Researcher: The target is single-stranded DNA-binding protein from Pseudomonadota.

Target sequence: MQFVRLGEFFAAARITGPTHNLLQIRLGGPLDGFPICERLAGTGECRHKPLNEDQLVQHVLRGVAEANQHLGSAYVVSHIRYVENDTPPEKAYGFMAMRIVEHYHNGGAFESGLSTEQDG

Starting nanobody, numbered sequentially along the chain: QVQLQESGGGLVQAGGSLRLSCAASGSISDADFMGWYRQAPGKQREFVAISYGGRMYYAGSVKGRFTISRDNAKNTVYLQMNSLEPEDTAVYYCNVLLGRTDYWGQGTQVTVSA

The predicted pose of the binder on its target:
Amino acid sequence: MQFVRLGEFFAAARITGPTHNLLQIRLGGPLDGFPICERLAGTGECRHKPLNEDQLVQHVLRGVAEANQHLGSAYVVSHIRYVENDTPPEKAYGFMAMRIVEHYHNGGAFESGLSTEQDG
Amino acid sequence: QVQLQESGGGLVQAGGSLRLSCAASGSISDADFMGWYRQAPGKQREFVAISYGGRMYYAGSVKGRFTISRDNAKNTVYLQMNSLEPEDTAVYYCNVLLGRTDYWGQGTQVTVSA
């Protein structure tokens, strides 16, 4: 799993063989209300059915809550970005959210951009 | 160790209302994640409503009709269901996440007749 910082977003990328998952979250301060979700357009080359946003969001929030309880922390997600036709199932995004929060909490490095395979 | 028991289900006509309760056998005041899920016959269990860090999130199909709440003094989670539709017919499950442990209730049947 690759950890990347994309502006104000902390991201995890899981790209292994046929699998492609990108989750971006903004860890918020005193923002009220539910996370603002942005569904990013997928590539025309690989096509899965669109991910169910409601399922994805609840998994992300669950993953953050699990990380908080394990770490004794209180991180809050203000924004979620995901690629609409990435690899199912939506529950993978809960694991990815938990790992982003753990990596951030433990002072882990976030790269400045996504890595691509050399020679394609 | 927490045990959850749902109640308040039953048969109701379309357009009606029900209030589901989920009573916990111990304190849930420290839970940051609580929710209601449902499963209709032949379908996968689906998300209905969650409370996360004092914020509430709803599935698109129930938003504006259902409200999740809790009463910490009674160790109870509620789901107020208004403007019920036949498509809301399902077994409803309460879920609480405490200390990375999932607790689930046994479920309560909601049946909405046309």

Modeller: All structures and binding effects here are predictions from modelled interfaces, not measurements.

Researcher: What happens with Tyr57Gln in the nanobody's CDR2 together with Arg100Phe in CDR3?

Modeller: Predicted affinity is lower. Tyr57 originally packs against the target's Phe34 and Val57 and hydrogen-bonds to its Asp54, while Arg100 rests on its His70. The variant has no reliable pose. Losing the ring or the charge could matter, but the pair cannot separate them.

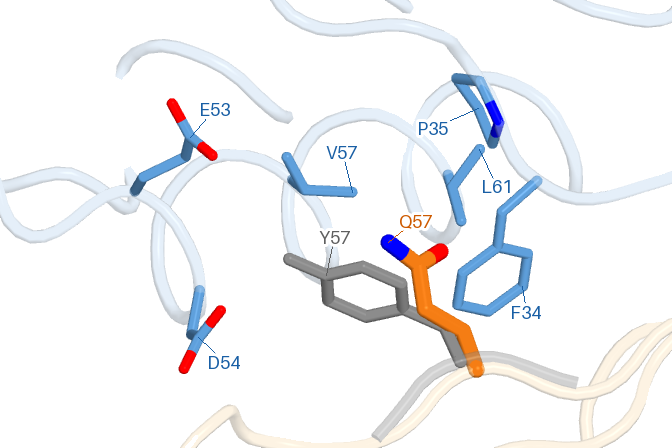
Tyr57Gln overlaid on the earlier pose near target Phe34, Asp54 and Val57, with the old side chain gray, the new one orange and target residues blue. Here and below, any dashes link polar atoms that lie close in one sampled model; the description keeps to bonds found in a majority of the models.

Researcher: And Asp102Glu, in CDR3?

Modeller: It lowers predicted affinity relative to the start. Asp102 forms a salt bridge with the target's Arg62. Glutamate keeps the charge but yields no dependable pose, so the acid's reach may matter too.

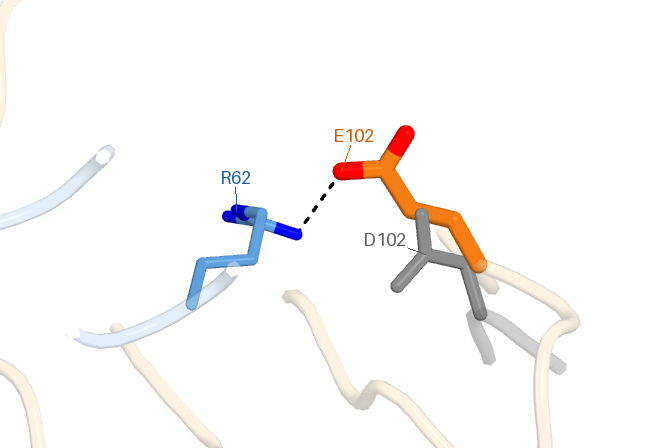
Asp102Glu beside target Arg62.

Researcher: What about Phe33Ile in CDR1?

Modeller: Predicted affinity falls below the starting design's. Phe33 lies against Leu61, Arg62 and Ala65 on a target helix. Branched isoleucine may fit that surface less well, though its placement is uncertain.

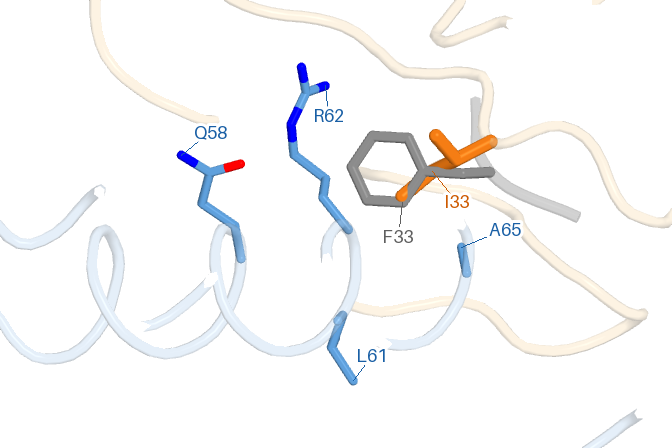
Phe33Ile near target Leu61, Arg62 and Ala65.

Researcher: How does Asp102Asn compare with the start?

Modeller: Its predicted affinity is lower, and the pose is uncertain. Asparagine has about the size of aspartate but no charge, so it cannot make the salt bridge to the target's Arg62.

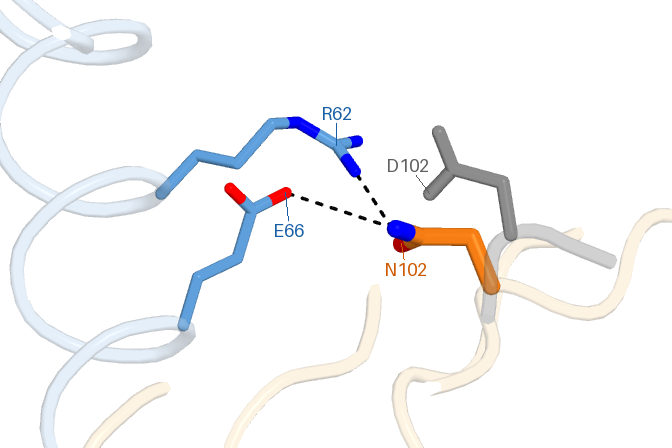
Asp102Asn near target Arg62 and Glu66.

Researcher: What does Leu98Asn do in CDR3?

Modeller: Predicted affinity is much higher, making this the best design so far. Both side chains only graze the target's Gln69. Elsewhere, the nanobody's framework Tyr37 gains a hydrogen bond to target Arg62, while its Tyr52 loses contact with target Leu61, Val64 and the Tyr75 backbone. These shifts do not clearly explain the gain.

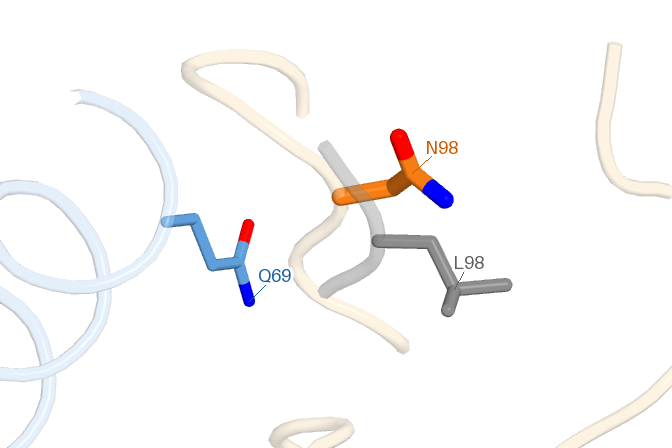
Leu98Asn beside target Gln69.

Researcher: Building on Asn98, what about Leu97Val with Asn98Leu?

Modeller: The pair has far lower predicted affinity and no trustworthy pose. Leu97 packs against the target's Arg62, and its backbone hydrogen-bonds to target Gln69, which Asn98 just brushes. Valine shortens the packing side chain, but undoing the earlier mutation could itself account for the loss.

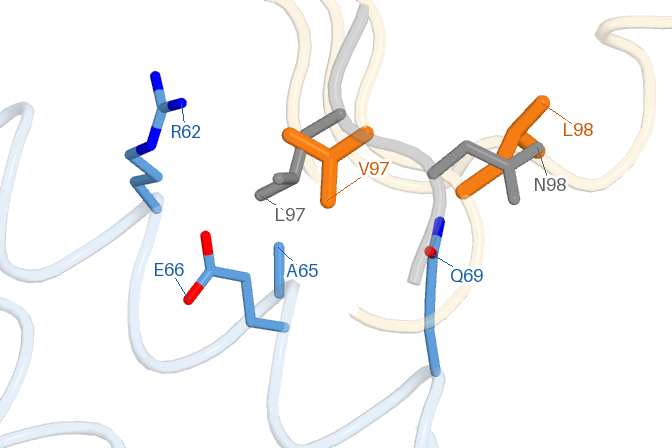
Leu97Val and Asn98Leu near target Arg62 and Gln69.

Researcher: And Phe33His with Tyr52Met, in CDR2?

Modeller: Predicted affinity drops far below the best design so far. Phe33 covers the target's Leu61, Arg62 and Ala65, while Tyr52 touches its Ala65 and hydrogen-bonds to its Asn68. Histidine is more polar and methionine lacks the hydroxyl. Either could contribute, and the new contacts are unresolved.

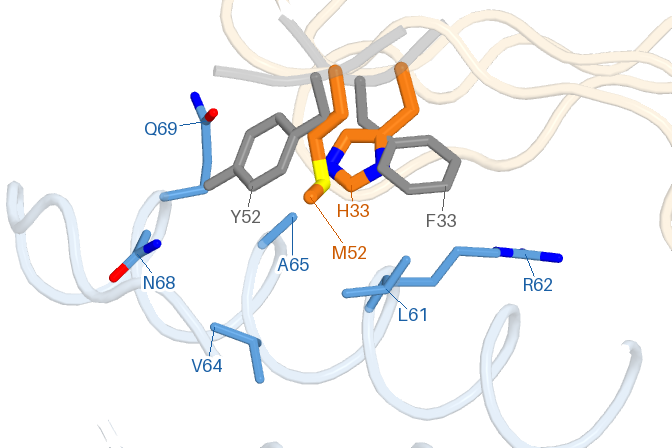
Phe33His and Tyr52Met near target Leu61, Arg62, Ala65 and Asn68.

Researcher: How about Tyr57Ser with Asn95Phe, in CDR3?

Modeller: Again, predicted affinity is much lower. Tyr57 here sits against the target's Phe34, Pro35 and Leu61, and Asn95 hydrogen-bonds to its Arg62. Serine offers little packing surface, and phenylalanine cannot keep that bond. No convincing pose emerges, and neither mutation can be singled out.

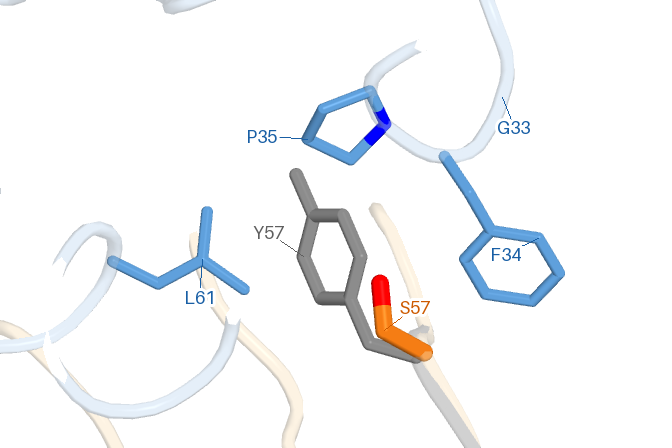
Tyr57Ser overlaid on the earlier pose near target Phe34, Pro35 and Leu61.

Researcher: What comes of Phe33Ala with Arg55Met, in CDR2?

Modeller: Predicted affinity is higher, and both carry forward into the best design so far. Arg55 hydrogen-bonds to the target's Leu31 backbone and touches its Val76, whereas methionine nestles among target Pro30, Pro35, Leu61, Val76 and Val77. Ala33 gives up the ring's packing and only skims target Ala65 and Gln69. The nanobody's Met56 takes over from Tyr57 against target Phe34, and Tyr37 loses its bond to target Arg62. Filling the hydrophobic patch is a plausible benefit, but neither mutation is isolated.

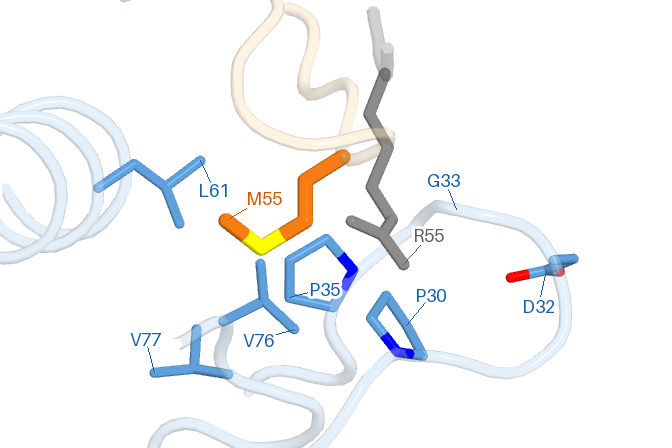
Arg55Met among target Pro30, Pro35, Leu61, Val76 and Val77.

Researcher: From there, what about Tyr57Arg with Ala59Ser in CDR2?

Modeller: Predicted affinity is far lower, with no settled pose. Tyr57 now packs against the target's Asp54 and Val57 and hydrogen-bonds to that aspartate, which Ala59 scarcely reaches. Arginine might seem suited to an acid, but the ring may matter more. The serine could also contribute.

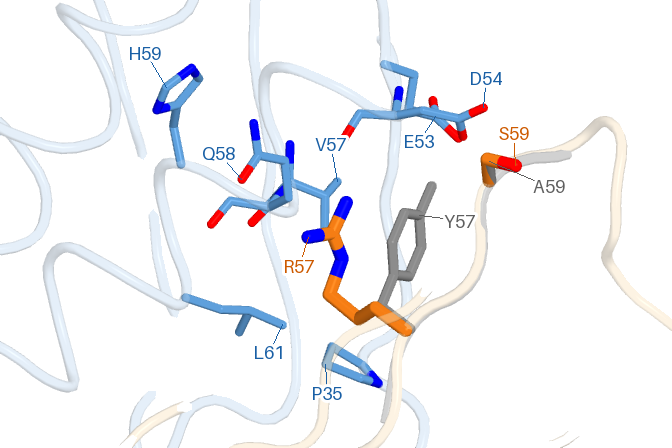
Tyr57Arg and Ala59Ser overlaid on the earlier pose near target Asp54 and Val57.

Researcher: And the neighboring Tyr58Lys?

Modeller: It brings a large drop in predicted affinity. Lysine still touches the target's Phe34, as tyrosine does, but a flexible, charged chain is probably a poorer partner for that ring. The nanobody's Ile50 also loses target Leu61, and its Tyr52 loses the bond to target Asn68.

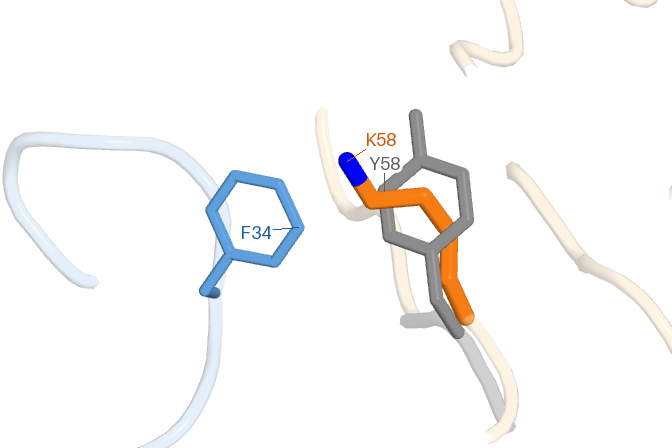
Tyr58Lys beside target Phe34.

Researcher: What does Tyr52Trp do?

Modeller: Predicted affinity is much lower than for the best design so far. Tyr52 lies on the target's Val64 and Ala65 and hydrogen-bonds to its Asn68. Tryptophan is bulkier and lacks the hydroxyl, so it may not reproduce that fit. Its own placement is unclear.

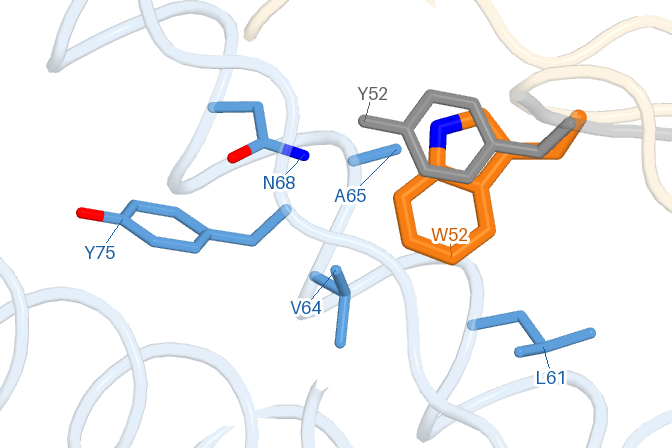
Tyr52Trp overlaid on the earlier pose near target Val64, Ala65 and Asn68.

Researcher: How does Asp102Asn fare in this newer background?

Modeller: Here predicted affinity is far lower, again without a reliable pose. Asp102 still pairs with the target's Arg62. Taken with the glutamate variant, this suggests that both the charge and the short side chain count.

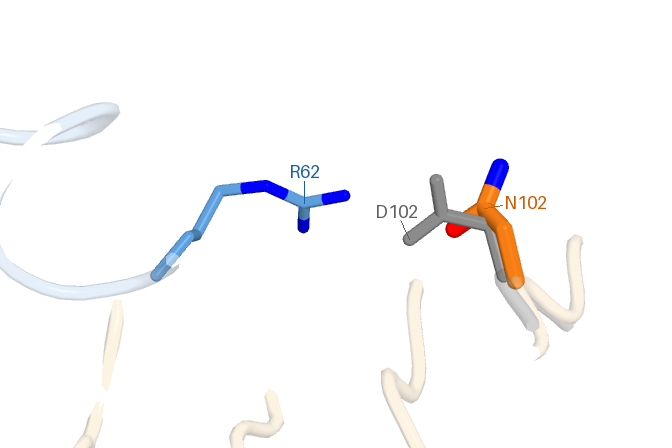
Asp102Asn overlaid on the earlier pose beside target Arg62.

Researcher: What about Ala33Ser?

Modeller: Predicted affinity falls steeply. Ala33 makes only glancing contact with the target's Ala65 and Gln69, and the serine variant cannot be placed with confidence. A hydroxyl may be unwelcome here, but such sparse contacts do not explain the size of the loss.

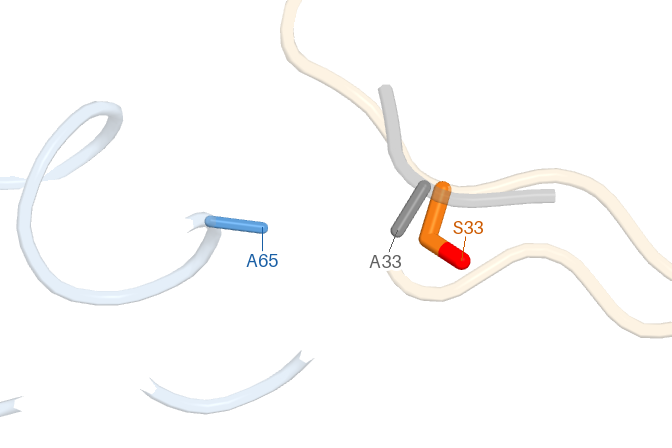
Ala33Ser overlaid on the earlier pose beside target Ala65.

Researcher: And Met55Tyr?

Modeller: The variant has much lower predicted affinity. Tyrosine hydrogen-bonds to the backbone of target Pro30 and Leu31 and packs against Leu31, Gly33 and Val76, but abandons methionine's contacts with Pro35, Leu61 and Val77. The nanobody's Asp32 and Tyr52 gain hydrogen bonds, while its Ile50 loses target Leu61. The extra bonds apparently cannot replace the hydrophobic packing.

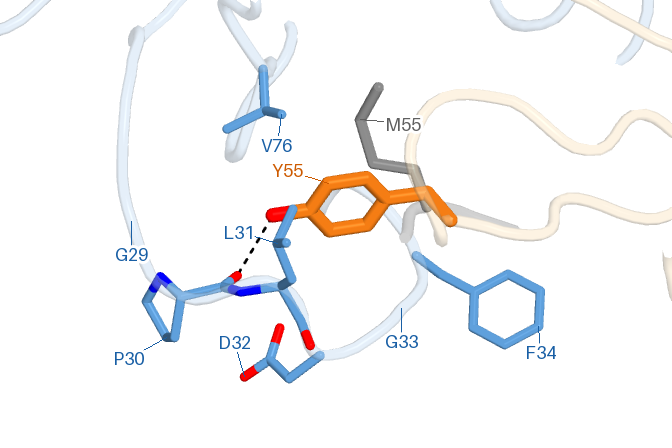
Met55Tyr near target Pro30, Leu31, Gly33 and Val76.

Researcher: What happens with Arg100Glu?

Modeller: Predicted affinity is far lower. In the best design so far, Arg100 rests against the target's Glu66 and forms a salt bridge with it. Reversing the charge would bring two acids together, a likely source of repulsion, though the variant's pose is uncertain.

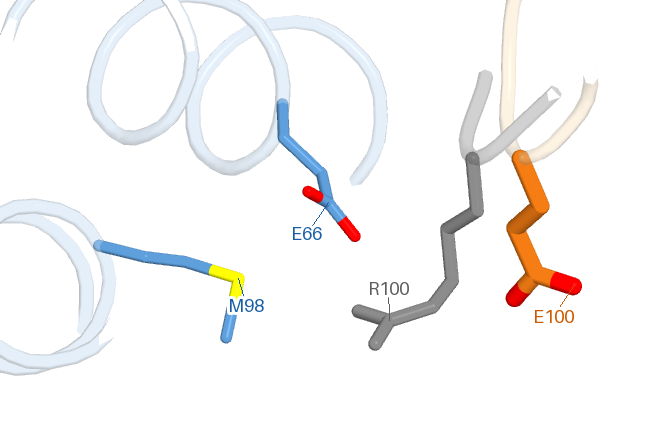
Arg100Glu overlaid on the earlier pose near target Glu66 and Met98.

Researcher: How about Tyr57Trp?

Modeller: Predicted affinity is much higher, so this becomes the best design so far. Tryptophan keeps tyrosine's packing on the target's Asp54 and Val57, still hydrogen-bonds to Asp54, and also reaches target Pro35 and Cys37. The larger ring seems to cover more nonpolar surface while retaining a donor. The nanobody's Ile50 regains target Gln58, and the gain comes despite Ala31, Leu97 and Gly99 losing their backbone bonds to target Gln69.

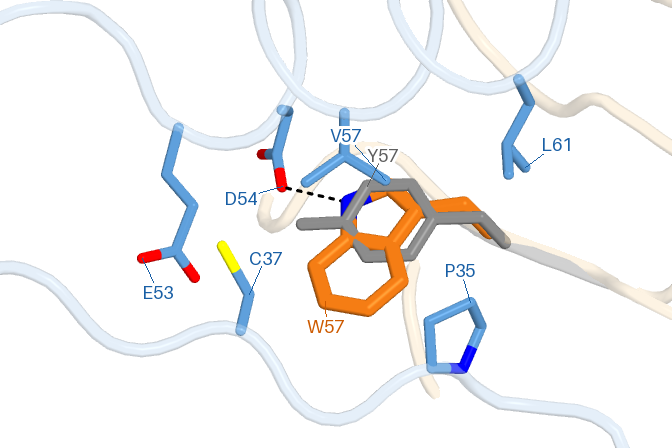
Tyr57Trp near target Pro35, Cys37, Asp54 and Val57.

Researcher: With Trp57 in place, what does Met55Ser do?

Modeller: It lowers predicted affinity greatly. Methionine spans the target's Pro30, Pro35, Leu61, Val76 and Val77, while serine hardly reaches its Gly33 and Val77. Together with the tyrosine variant, this suggests the patch suits a long, flexible, nonpolar side chain.

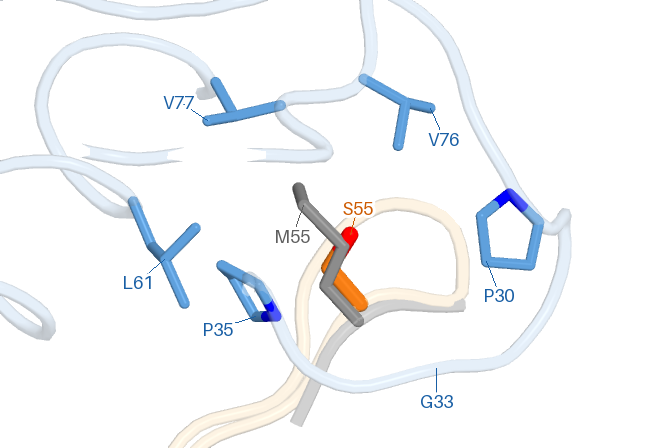
Met55Ser near target Pro30, Gly33, Pro35, Leu61, Val76 and Val77.

Researcher: And Met56Ala, also in CDR2?

Modeller: Predicted affinity is far below the best design so far. Alanine keeps the backbone hydrogen bond to the target's Gly33 but loses methionine's packing against its Phe34. The nanobody's Ala31, Asp32 and Gly99 gain hydrogen bonds to target Gln69, which apparently do not compensate.

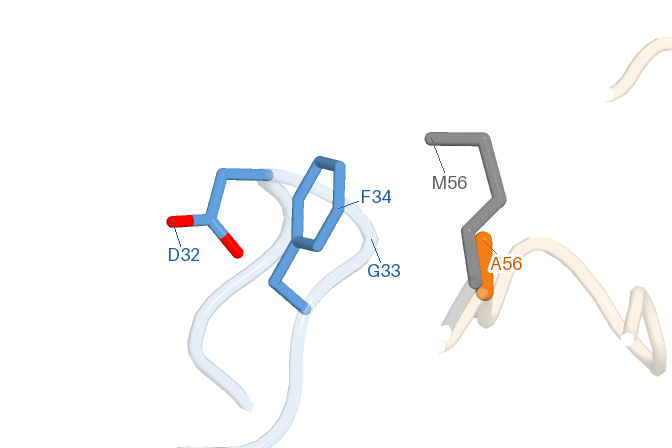
Met56Ala near target Gly33 and Phe34.

Researcher: Which design is best overall?

Modeller: The one carrying Phe33Ala, Arg55Met, Tyr57Trp and Leu98Asn. Its predicted affinity is far higher than the starting design's, and its interface is modelled with confidence.

Final sequence: QVQLQESGGGLVQAGGSLRLSCAASGSISDADAMGWYRQAPGKQREFVAISYGGMMWYAGSVKGRFTISRDNAKNTVYLQMNSLEPEDTAVYYCNVLNGRTDYWGQGTQVTVSA

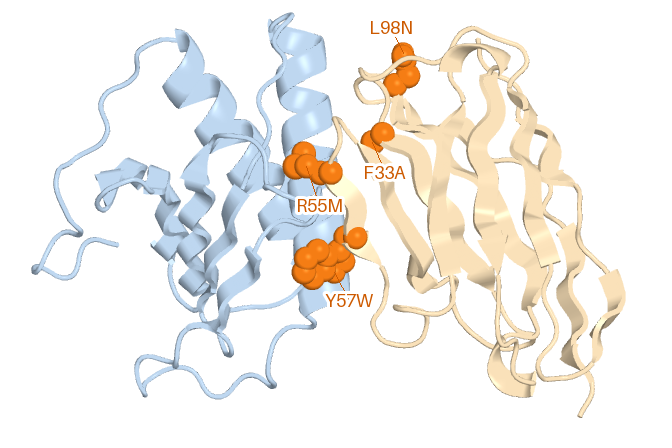
The whole final complex, with the target pale blue, the nanobody pale orange and the side chains that differ from the start as orange spheres.

Researcher: What does this target want from a binder?

Modeller: The predictions favor nonpolar packing from CDR2 and matched charges from CDR3. In CDR2, that means flexible Met55 in the target's proline, leucine and valine patch, Met56 and Tyr58 against its Phe34, and Trp57 covering its Pro35, Cys37 and Val57 while bonding to Asp54. Tyr52 supplies a ring for target Val64 and Ala65 and a hydroxyl for Asn68. The nanobody's Tyr37, Phe47 and Ile50 also meet that helix around Gln58.

In CDR3, they favor short, acidic Asp102 facing the target's Arg62, alongside Asn95 and Leu97, and basic Arg100 facing its Glu66. Asparagine is preferred to leucine at nanobody position 98, and alanine to serine at 33, for reasons the contacts leave unclear.

The predictions argue against neutralizing or lengthening Asp102, reversing the charge at 100, enlarging Tyr52, putting lysine at 58, or shrinking either CDR2 methionine. They also disfavor trading hydrophobic packing for extra hydrogen bonds, such as those to the target's Gln69.